Side-chain recognition between a nanobody and ribosomal protein bL17

The starting design is a nanobody (VHH) of 117 residues, modelled against the strands and an adjoining loop of large ribosomal subunit protein bL17 from Borreliella burgdorferi.

Target sequence: MKTKLGFNRLSRKSSHRRALLKNMVISFFKHEKISSTKTKLFEVKRFAERLITRAKVDTVHNRRELSKFIHDKHILNKLFTKISPVFRQRSGGYTRMIKLGKRYGDAAEMAILELVEKPLKVE

Starting design: EVQLVESGGGLVQPGRSLTLSCAASGFTVDDFLMGWYRQAPGKQRELVAAIYEDAIIYADSVKGRFTISRDNAKNSIYLQMNSLRPEDTALYYCAAIDRYRPQQWYWGQGTQVTVSS

Predicted complex (target, then binder):
């Protein structure tokens, strides 16, 4: 029963959470910041920083591997050519979270996640 | 010294509009996270809207009715409040947060908005 219950829950809820996470990470790289609940942004932070680390080495293999998650070709290219290069000499800590307190309505703890360095500009 | 001065509160009928203003001194509003918070009687102070660089955040219940904006030339932020409801009645505060010193929040003294018949 544990494998059936665990796999069923993981396959359905994990697939939905992965899709939400992918969309949030794409939006984060596109806009270089994102606002959401603190809980969701901790997930975005961990995953985005892993992607930044892997994108430091721009190879066909790495682009294929990361394209499995980042389906937007323009955002994938931005990650490899504009975002990751500014962090080449840093081994982590690529993002900062700014806490905003509780929002009116549901009292959810809100935050903004941002890159600590500005990406390279298009020539 | 950092100062935030709110203005524009008042008594209005449901469905009407108000514009709140917050004039800042001692820093540039474009460099800080700026926000509007409100506190109804017996409630905690809660985020209504915030602006930071090109990012704008709204509480769900005010989205579509309220608009935050920034005027760098006047070093001010604004809250345009349309379609006001009695539940929008609160003391409205302007806040500023330095992203490098996030434990240091700056507050204005607040401006009262009352929505009633």
């Amino acid at each position: 029963m544990k494998t059936k219950l665990g796999f069923n829950r993981l396959s359905r809820k994990s697939s939905h959470r992965r899709a939400l996470l992918k969309n949030m990470v794409i939006s984060f790289f596109k806009h270089e910041k994102i606002s959401s609940t603190k809980t969701k942004l901790f997930e975005v932070k961990r995953f985005a920083e892993r992607l930044i680390t892997r994108a430091k080495v721009d190879t066909v293999h790495n682009r294929r591997e990361l394209s499995k998650f980042i389906h937007d070709k323009h955002i994938l290219n931005k990650l490899f050519t504009k975002i990751s290069p500014v962090f080449r000499q840093r081994s982590g800590g690529y993002t900062r979270m700014i806490k905003l307190g509780k929002r009116y309505g549901d009292a959810a703890e809100m935050a903004i996640l941002e890159l600590v360095e500005k990406p390279l500009k298009v020539e | 010294e950092v100062q935030l001065v709110e203005s524009g509160g008042g008594l209005v009928q449901p469905g009407r509009s108000l514009t709140l203003s917050c004039a800042a001194s001692g820093f540039t509003v474009d460099d800080f996270l700026m926000g509007w918070y409100r506190q109804a009687p017996g409630k905690q102070r809660e985020l209504v809207a915030a602006i930071y660089e090109d990012a704008i955040i709204y509480a769900d219940s005010v989205k579509g009715r309220f608009t935050i904006s920034r005027d760098n030339a006047k070093n001010s932020i604004y809250l345009q409040m349309n379609s006001l409801r009695p539940e929008d009645t609160a003391l409205y505060y302007c806040a500023a947060i330095d992203r490098y010193r996030p434990q240091q929040w700056y507050w204005g003294q607040g401006t009262q908005v009352t929505v009633s018949s």

Residues are numbered sequentially along each chain, without an antibody numbering scheme. All structures and changes in binding are computed, and none has been checked by measurement.

The binder's CDR2 lies across target K33, S35, I112 and E114, with binder E53 and D54 forming salt bridges to the lysine. Binder L33, L47 and W105 gather around target L100, while CDR3 also reaches target R96 and I98. The framework runs alongside target K102 to Y104, making backbone hydrogen bonds through its L47. Each step mutates the running best, initially this design, and is judged against it.

1. The mutations are L33→V in CDR1 and I97→A in CDR3. Binder L33 rests on target L100, and I97 grazes target K99 and L100. If the binder takes on both, its predicted engagement is preserved. V33 meets target I98 instead, and A97 has no lasting contact. This step alone cannot distinguish two neutral changes from two that cancel. The starting design remains the running best.

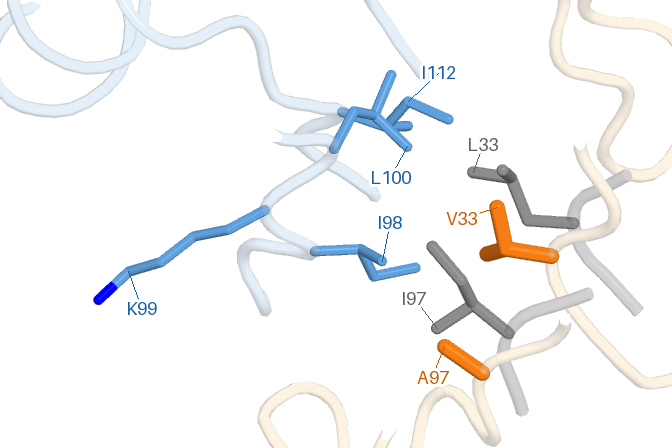
L33→V and I97→A beside target I98, K99, L100 and I112, with old side chains gray, new ones orange and target residues blue. These views use one predicted model apiece and draw its polar contacts as dashes; the description keeps to bonds found in a majority of the models.

2. A55→Q and I57→H alter CDR2, where A55 touches target K33 and I57 lies against target S35 and I112. The computed result is weaker binding. No reliable pose emerges, so new contacts cannot be assigned. Two sizeable polar groups may suit this partly nonpolar patch poorly, but neither can be blamed alone. Both are set aside.

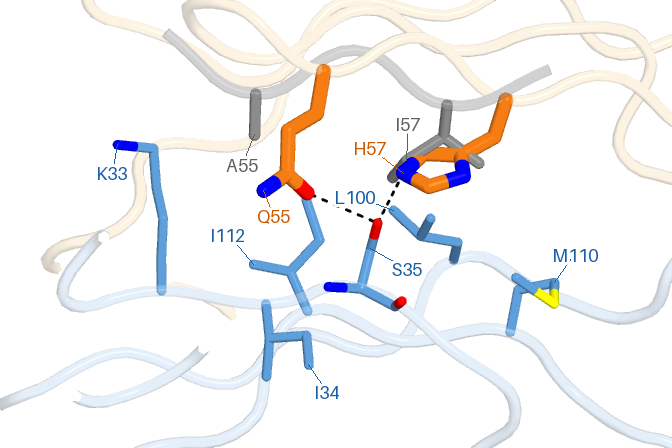
A55→Q and I57→H with target K33, I34, S35, L100, M110 and I112.

3. L33→V is made alone, shortening the side chain that rests on target L100. The binder is expected to bind more tightly, and this variant becomes the running best. V33 contacts target I98, and binder L47 now reaches target M110. The compact, branched valine probably lets the neighbouring nonpolar surfaces settle together. By comparison, I97→A appears to have cancelled this gain in step 1.

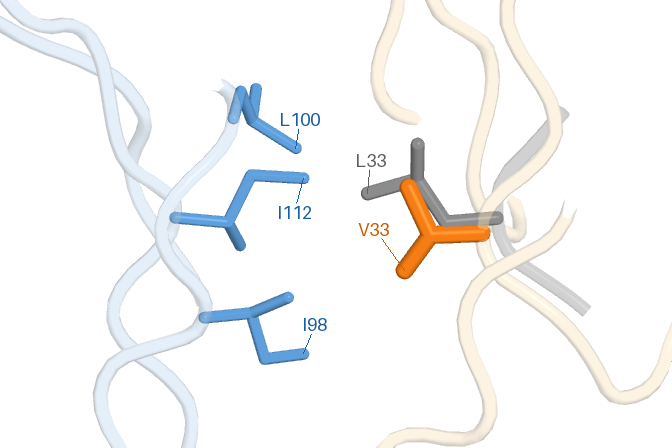
L33→V beside target I98, L100 and I112.

4. Y52→L replaces a CDR2 tyrosine that lies against target K33, I112 and E114 and hydrogen bonds to the glutamate. If it is introduced, the prediction is that binding will probably weaken. L52 keeps target K33 and I112 but loses E114. Leucine has no hydroxyl to offer a carboxylate, which may be the cost in this setting. The tyrosine stays.

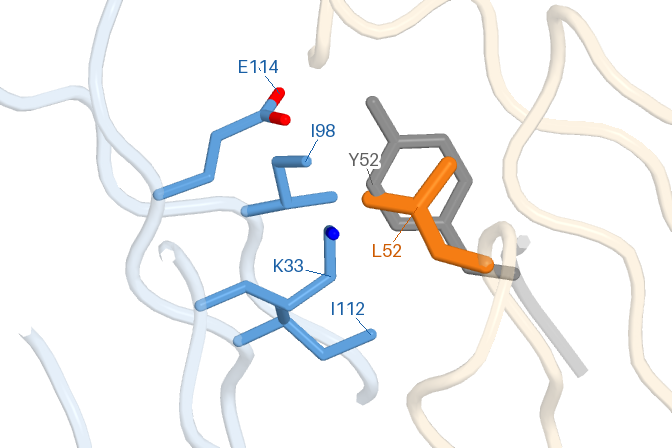
Y52→L among target K33, I98, I112 and E114.

5. Y52→L is paired with I57→T. The tyrosine contacts target K33, I112 and E114, and the isoleucine contacts target S35, L100 and I112. With both mutations, predicted engagement is severely impaired, and no dependable pose is found. Trimming two side chains that share target I112 may leave CDR2 with too little support, although the threonine's own effect is not isolated. The pair is dropped.

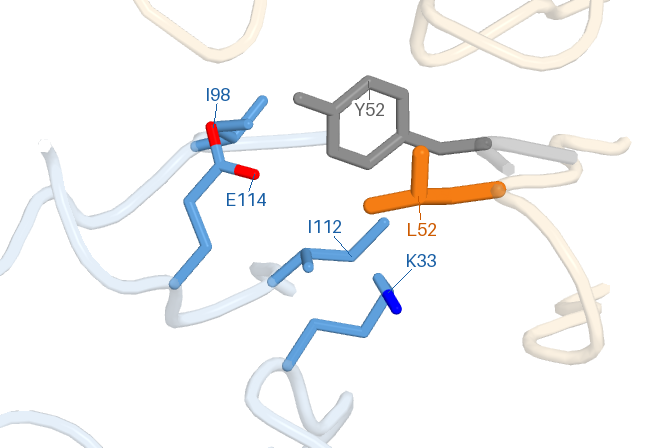
Y52→L, one mutation of the pair, with target K33, I98, I112 and E114.

6. A59→L enlarges a CDR2 residue that touches target Y104. Computed binding is essentially unaltered. L59 leans on target R103 and binder K43 picks up target Y104, while binder L47 loses its backbone hydrogen bonds to target K102 and Y104 and its contact with target M110. The extra bulk seems only to exchange one set of contacts for another, and A59 is retained.

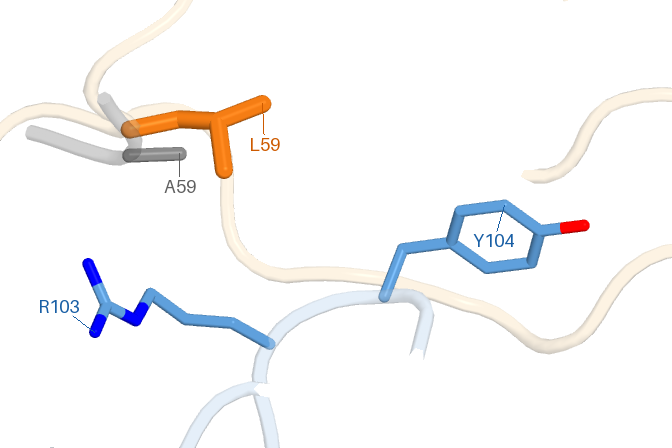
A59→L beside target R103 and Y104.

7. I56→L changes a CDR2 residue with no persistent target contact. The binder is expected to bind about as tightly as before. L56 also stays clear of the target, which probably explains the indifference despite some shifted contacts elsewhere. The running best is unchanged.

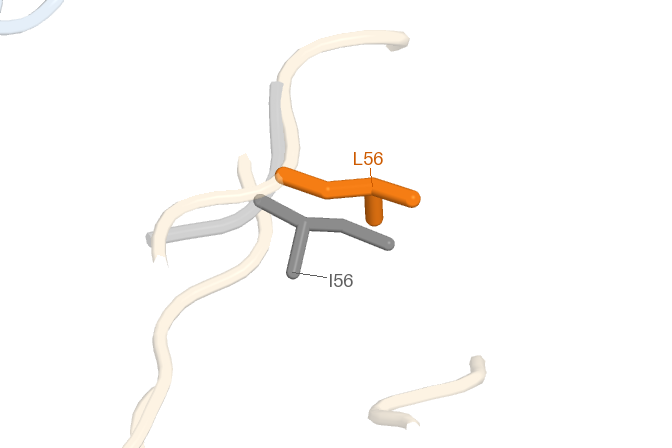
I56→L, with no target residue near enough to be drawn.

8. Y52→K and W105→S replace two aromatic residues, the first against target K33, I112 and E114, the second, in CDR3, against target L100. If both are introduced, binding is predicted to weaken greatly. The model settles on no trustworthy pose. Lysine might pair with target E114 but would also approach the positive target K33, and serine offers little cover for a leucine. Either could contribute, and neither is kept.

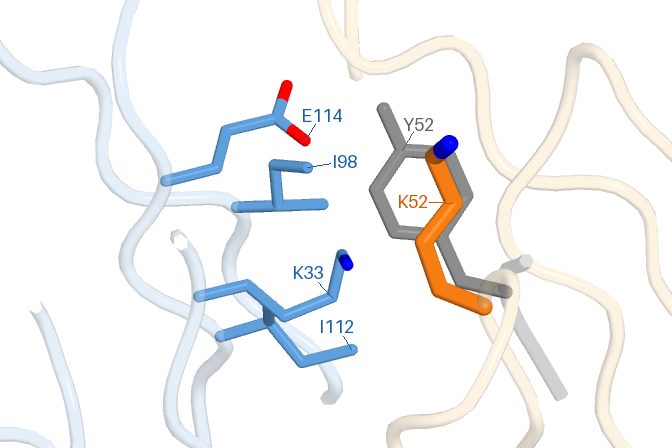
Y52→K, one mutation of the pair, with target K33, I98, I112 and E114.

9. Y52→L is combined with E53→D. Binder Y52 hydrogen bonds to target E114, while E53 forms a salt bridge with target K33 but sits near the like charge of that same E114. With this pair, modelled engagement is preserved. L52 again loses the hydrogen bond. D53 keeps its salt bridge and avoids the like charge, though binder D54 loses its own bridge. Relief of repulsion might offset the leucine, but that close approach also vanishes in step 4, so the contacts leave the difference unexplained. The running best stands.

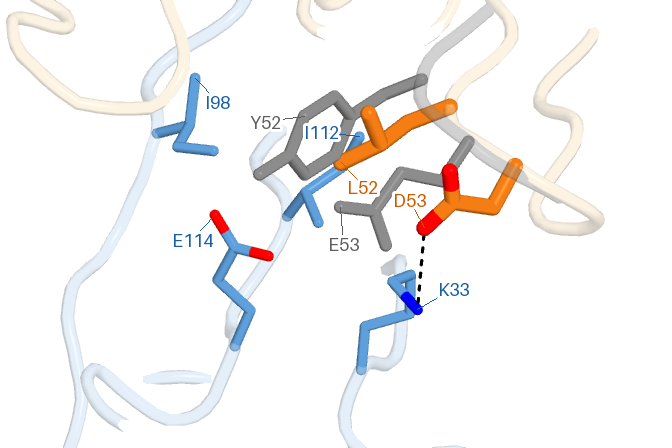
Y52→L and E53→D with target K33, I98, I112 and E114.

10. W105→D puts an acid in place of the tryptophan lying on target L100. The calculation gives weaker binding. D105 makes no stable contact, and binder L47 loses its hold on target L100 and M110 and its backbone bond to target Y104. A short, charged side chain presumably cannot replace the ring's nonpolar cover. W105 stays.

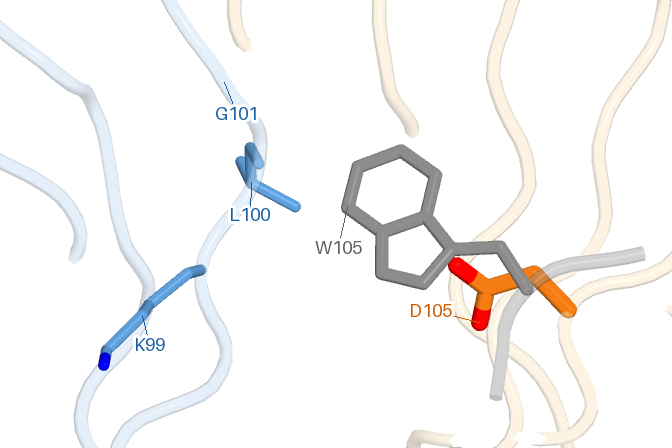
W105→D beside target K99, L100 and G101.

11. I97→V removes one carbon from a residue that only brushes target I98, K99 and L100. The binder is expected to bind less tightly. V97 brushes target I98 alone, and binder L47 again loses target L100 and the backbone bond to target Y104. Such light direct contacts hardly explain the loss, so isoleucine may help position its neighbours in this particular design. It is retained.

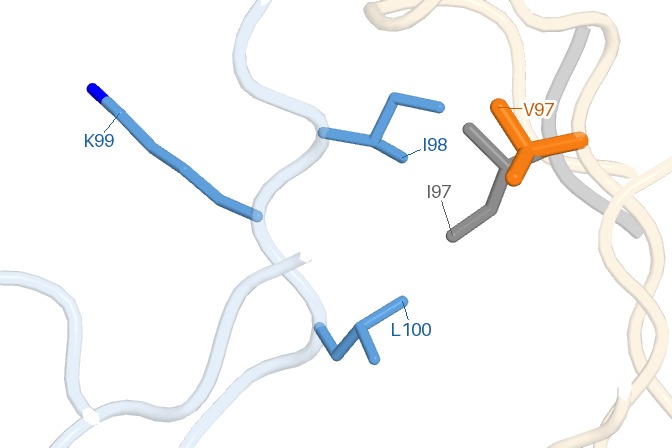
I97→V beside target I98, K99 and L100.

12. A55→L and I57→V redistribute bulk in CDR2. In the running best, A55 just reaches target K33, while I57 contacts target S35, L100 and I112. If both are introduced, binding is predicted to improve, and the pair is carried forward. L55 spreads over target K33, I34, S35 and I112, and V57 keeps target L100. Broader coverage of the strands is a plausible cause, though the two contributions are not separated.

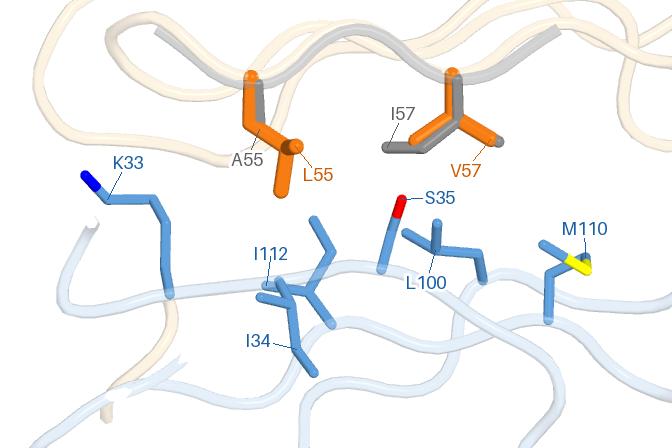
A55→L and I57→V with target K33, I34, S35, L100, M110 and I112.

13. Y100→H shrinks a CDR3 ring that leans on target R96. If the binder takes on this mutation, its engagement is expected to be preserved. H100 only skims the arginine, suggesting that the tyrosine's contact contributes little. The running best remains that of step 12.

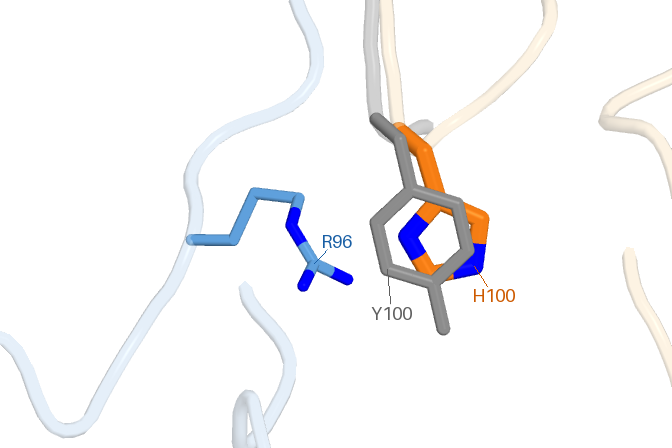
Y100→H beside target R96.

14. I97→A is made alone, cutting back the side chain that lightly touches target I98, K99 and L100. Computed binding is about the same. A97 has no lasting contact, while binder Y52 and P102 take over from binder R99 against target I98. Given steps 1 and 11, the need for isoleucine seems to depend on context, perhaps easing once L55 and V57 are present. The mutation is not adopted.

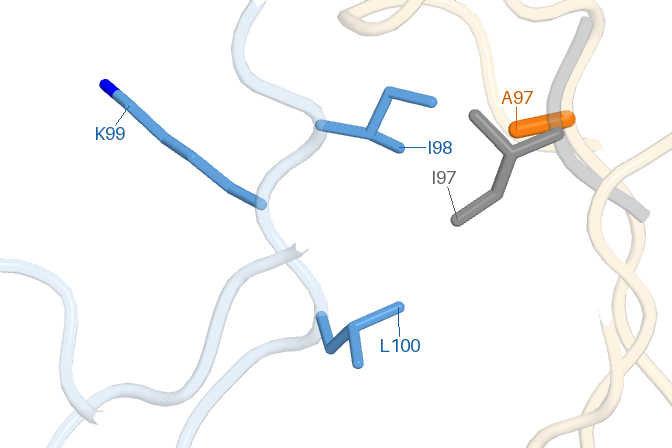
I97→A beside target I98, K99 and L100.

15. V57→T accompanies Y100→H. The valine touches target L100, and the tyrosine target R96. With both, the binder is expected to bind more tightly, and they enter the running best. T57 hydrogen bonds to target S35, H100 skims target R96, and binder R38 and L47 gain hydrogen bonds to target Y104. Since Y100→H alone is neutral in step 13, threonine probably supplies the gain, adding a hydroxyl within a valine-like shape. Unlike in step 5, it has Y52 and L55 beside it.

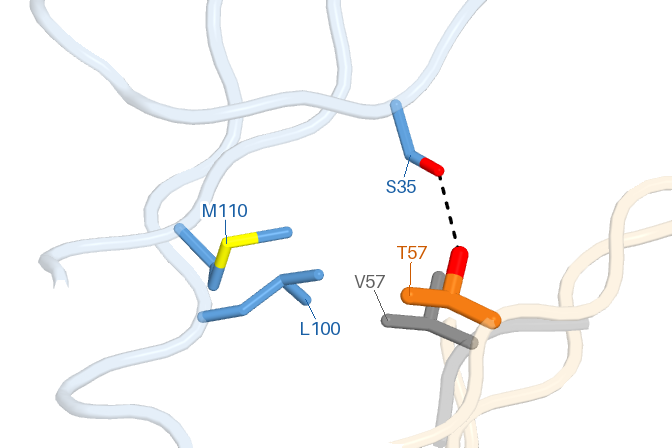
V57→T, one mutation of the pair, with target S35, L100 and M110.

16. V33→M lengthens the CDR1 residue that now sits against target I98 and I112. If it is introduced, modelled binding weakens. M33 contacts target L100 instead, as the original leucine does, and binder R99 loses its contact with target I98 and its salt bridge to target E114. Longer side chains here apparently fit less well beside target I98. V33 stays.

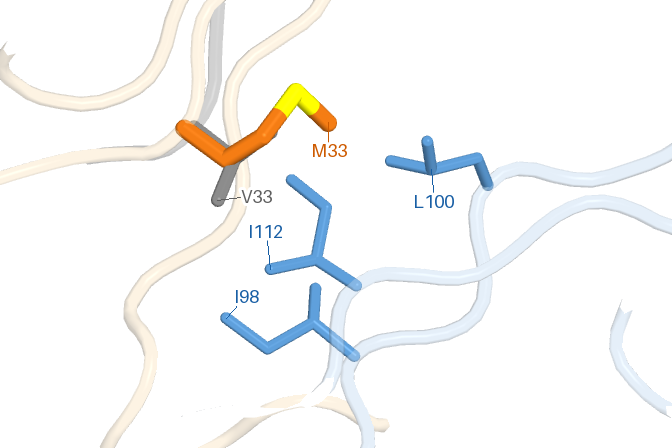
V33→M beside target I98, L100 and I112.

17. A50→M extends a CDR2 residue that scarcely reaches target L100. The computed result is slightly tighter binding, and the mutation is kept. M50 lies against target L100 and I112, while binder Q103 gains a hydrogen bond to the backbone of target K99. The flexible methionine probably fills spare room between the two nonpolar side chains.

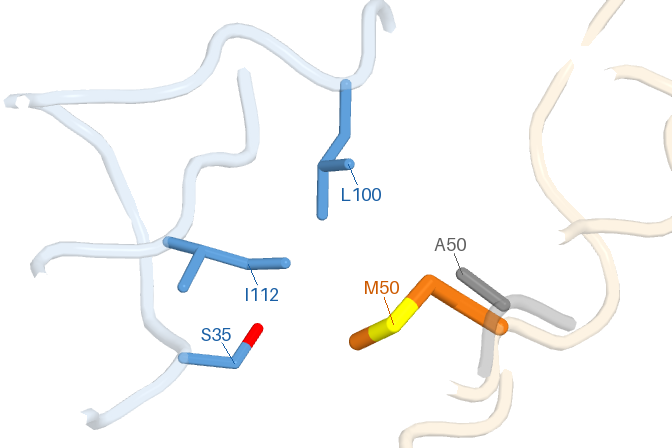
A50→M beside target S35, L100 and I112.

The best design overall is that of step 17. It differs from the start by L33→V, A50→M, A55→L, I57→T and Y100→H, and it is predicted to bind far better, with a confidently modelled interface.

Its sequence: EVQLVESGGGLVQPGRSLTLSCAASGFTVDDFVMGWYRQAPGKQRELVAMIYEDLITYADSVKGRFTISRDNAKNSIYLQMNSLRPEDTALYYCAAIDRHRPQQWYWGQGTQVTVSS

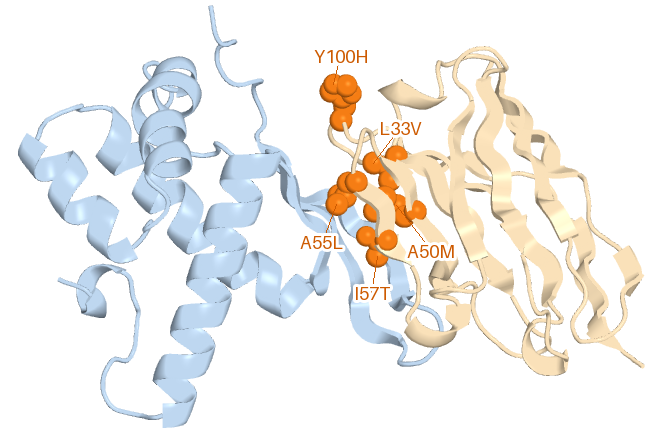
The whole final complex, with the target pale blue, the binder pale orange and side chains that differ from the start as orange spheres.

The predictions favor a binder that covers the nonpolar patch of target I98, L100, M110 and I112 with side chains sized to their positions. On the binder, these are a compact valine at 33, tryptophan at 105 and, for a slight gain, methionine at 50, alongside the unvaried L47. Toward target K33, S35 and E114, the favored combination is leucine at 55 with hydroxyl-bearing tyrosine at 52 and threonine at 57. Acids at binder 53 and 54 meet target K33, binder R99 pairs with target E114, and framework Y37, R38 and L47 hydrogen bond along target L100 to Y104, although most of these contacts are not tested directly.

Binder positions 56, 59 and 100 tolerate the substitutions tried without gaining from them alone, and isoleucine is the safer choice at 97. The predictions disfavor longer side chains at 33, an acid at 105, and glutamine at 55 combined with histidine at 57. The largest predicted losses come from replacing Y52 while also trimming a second nonpolar contact at 57 or 105.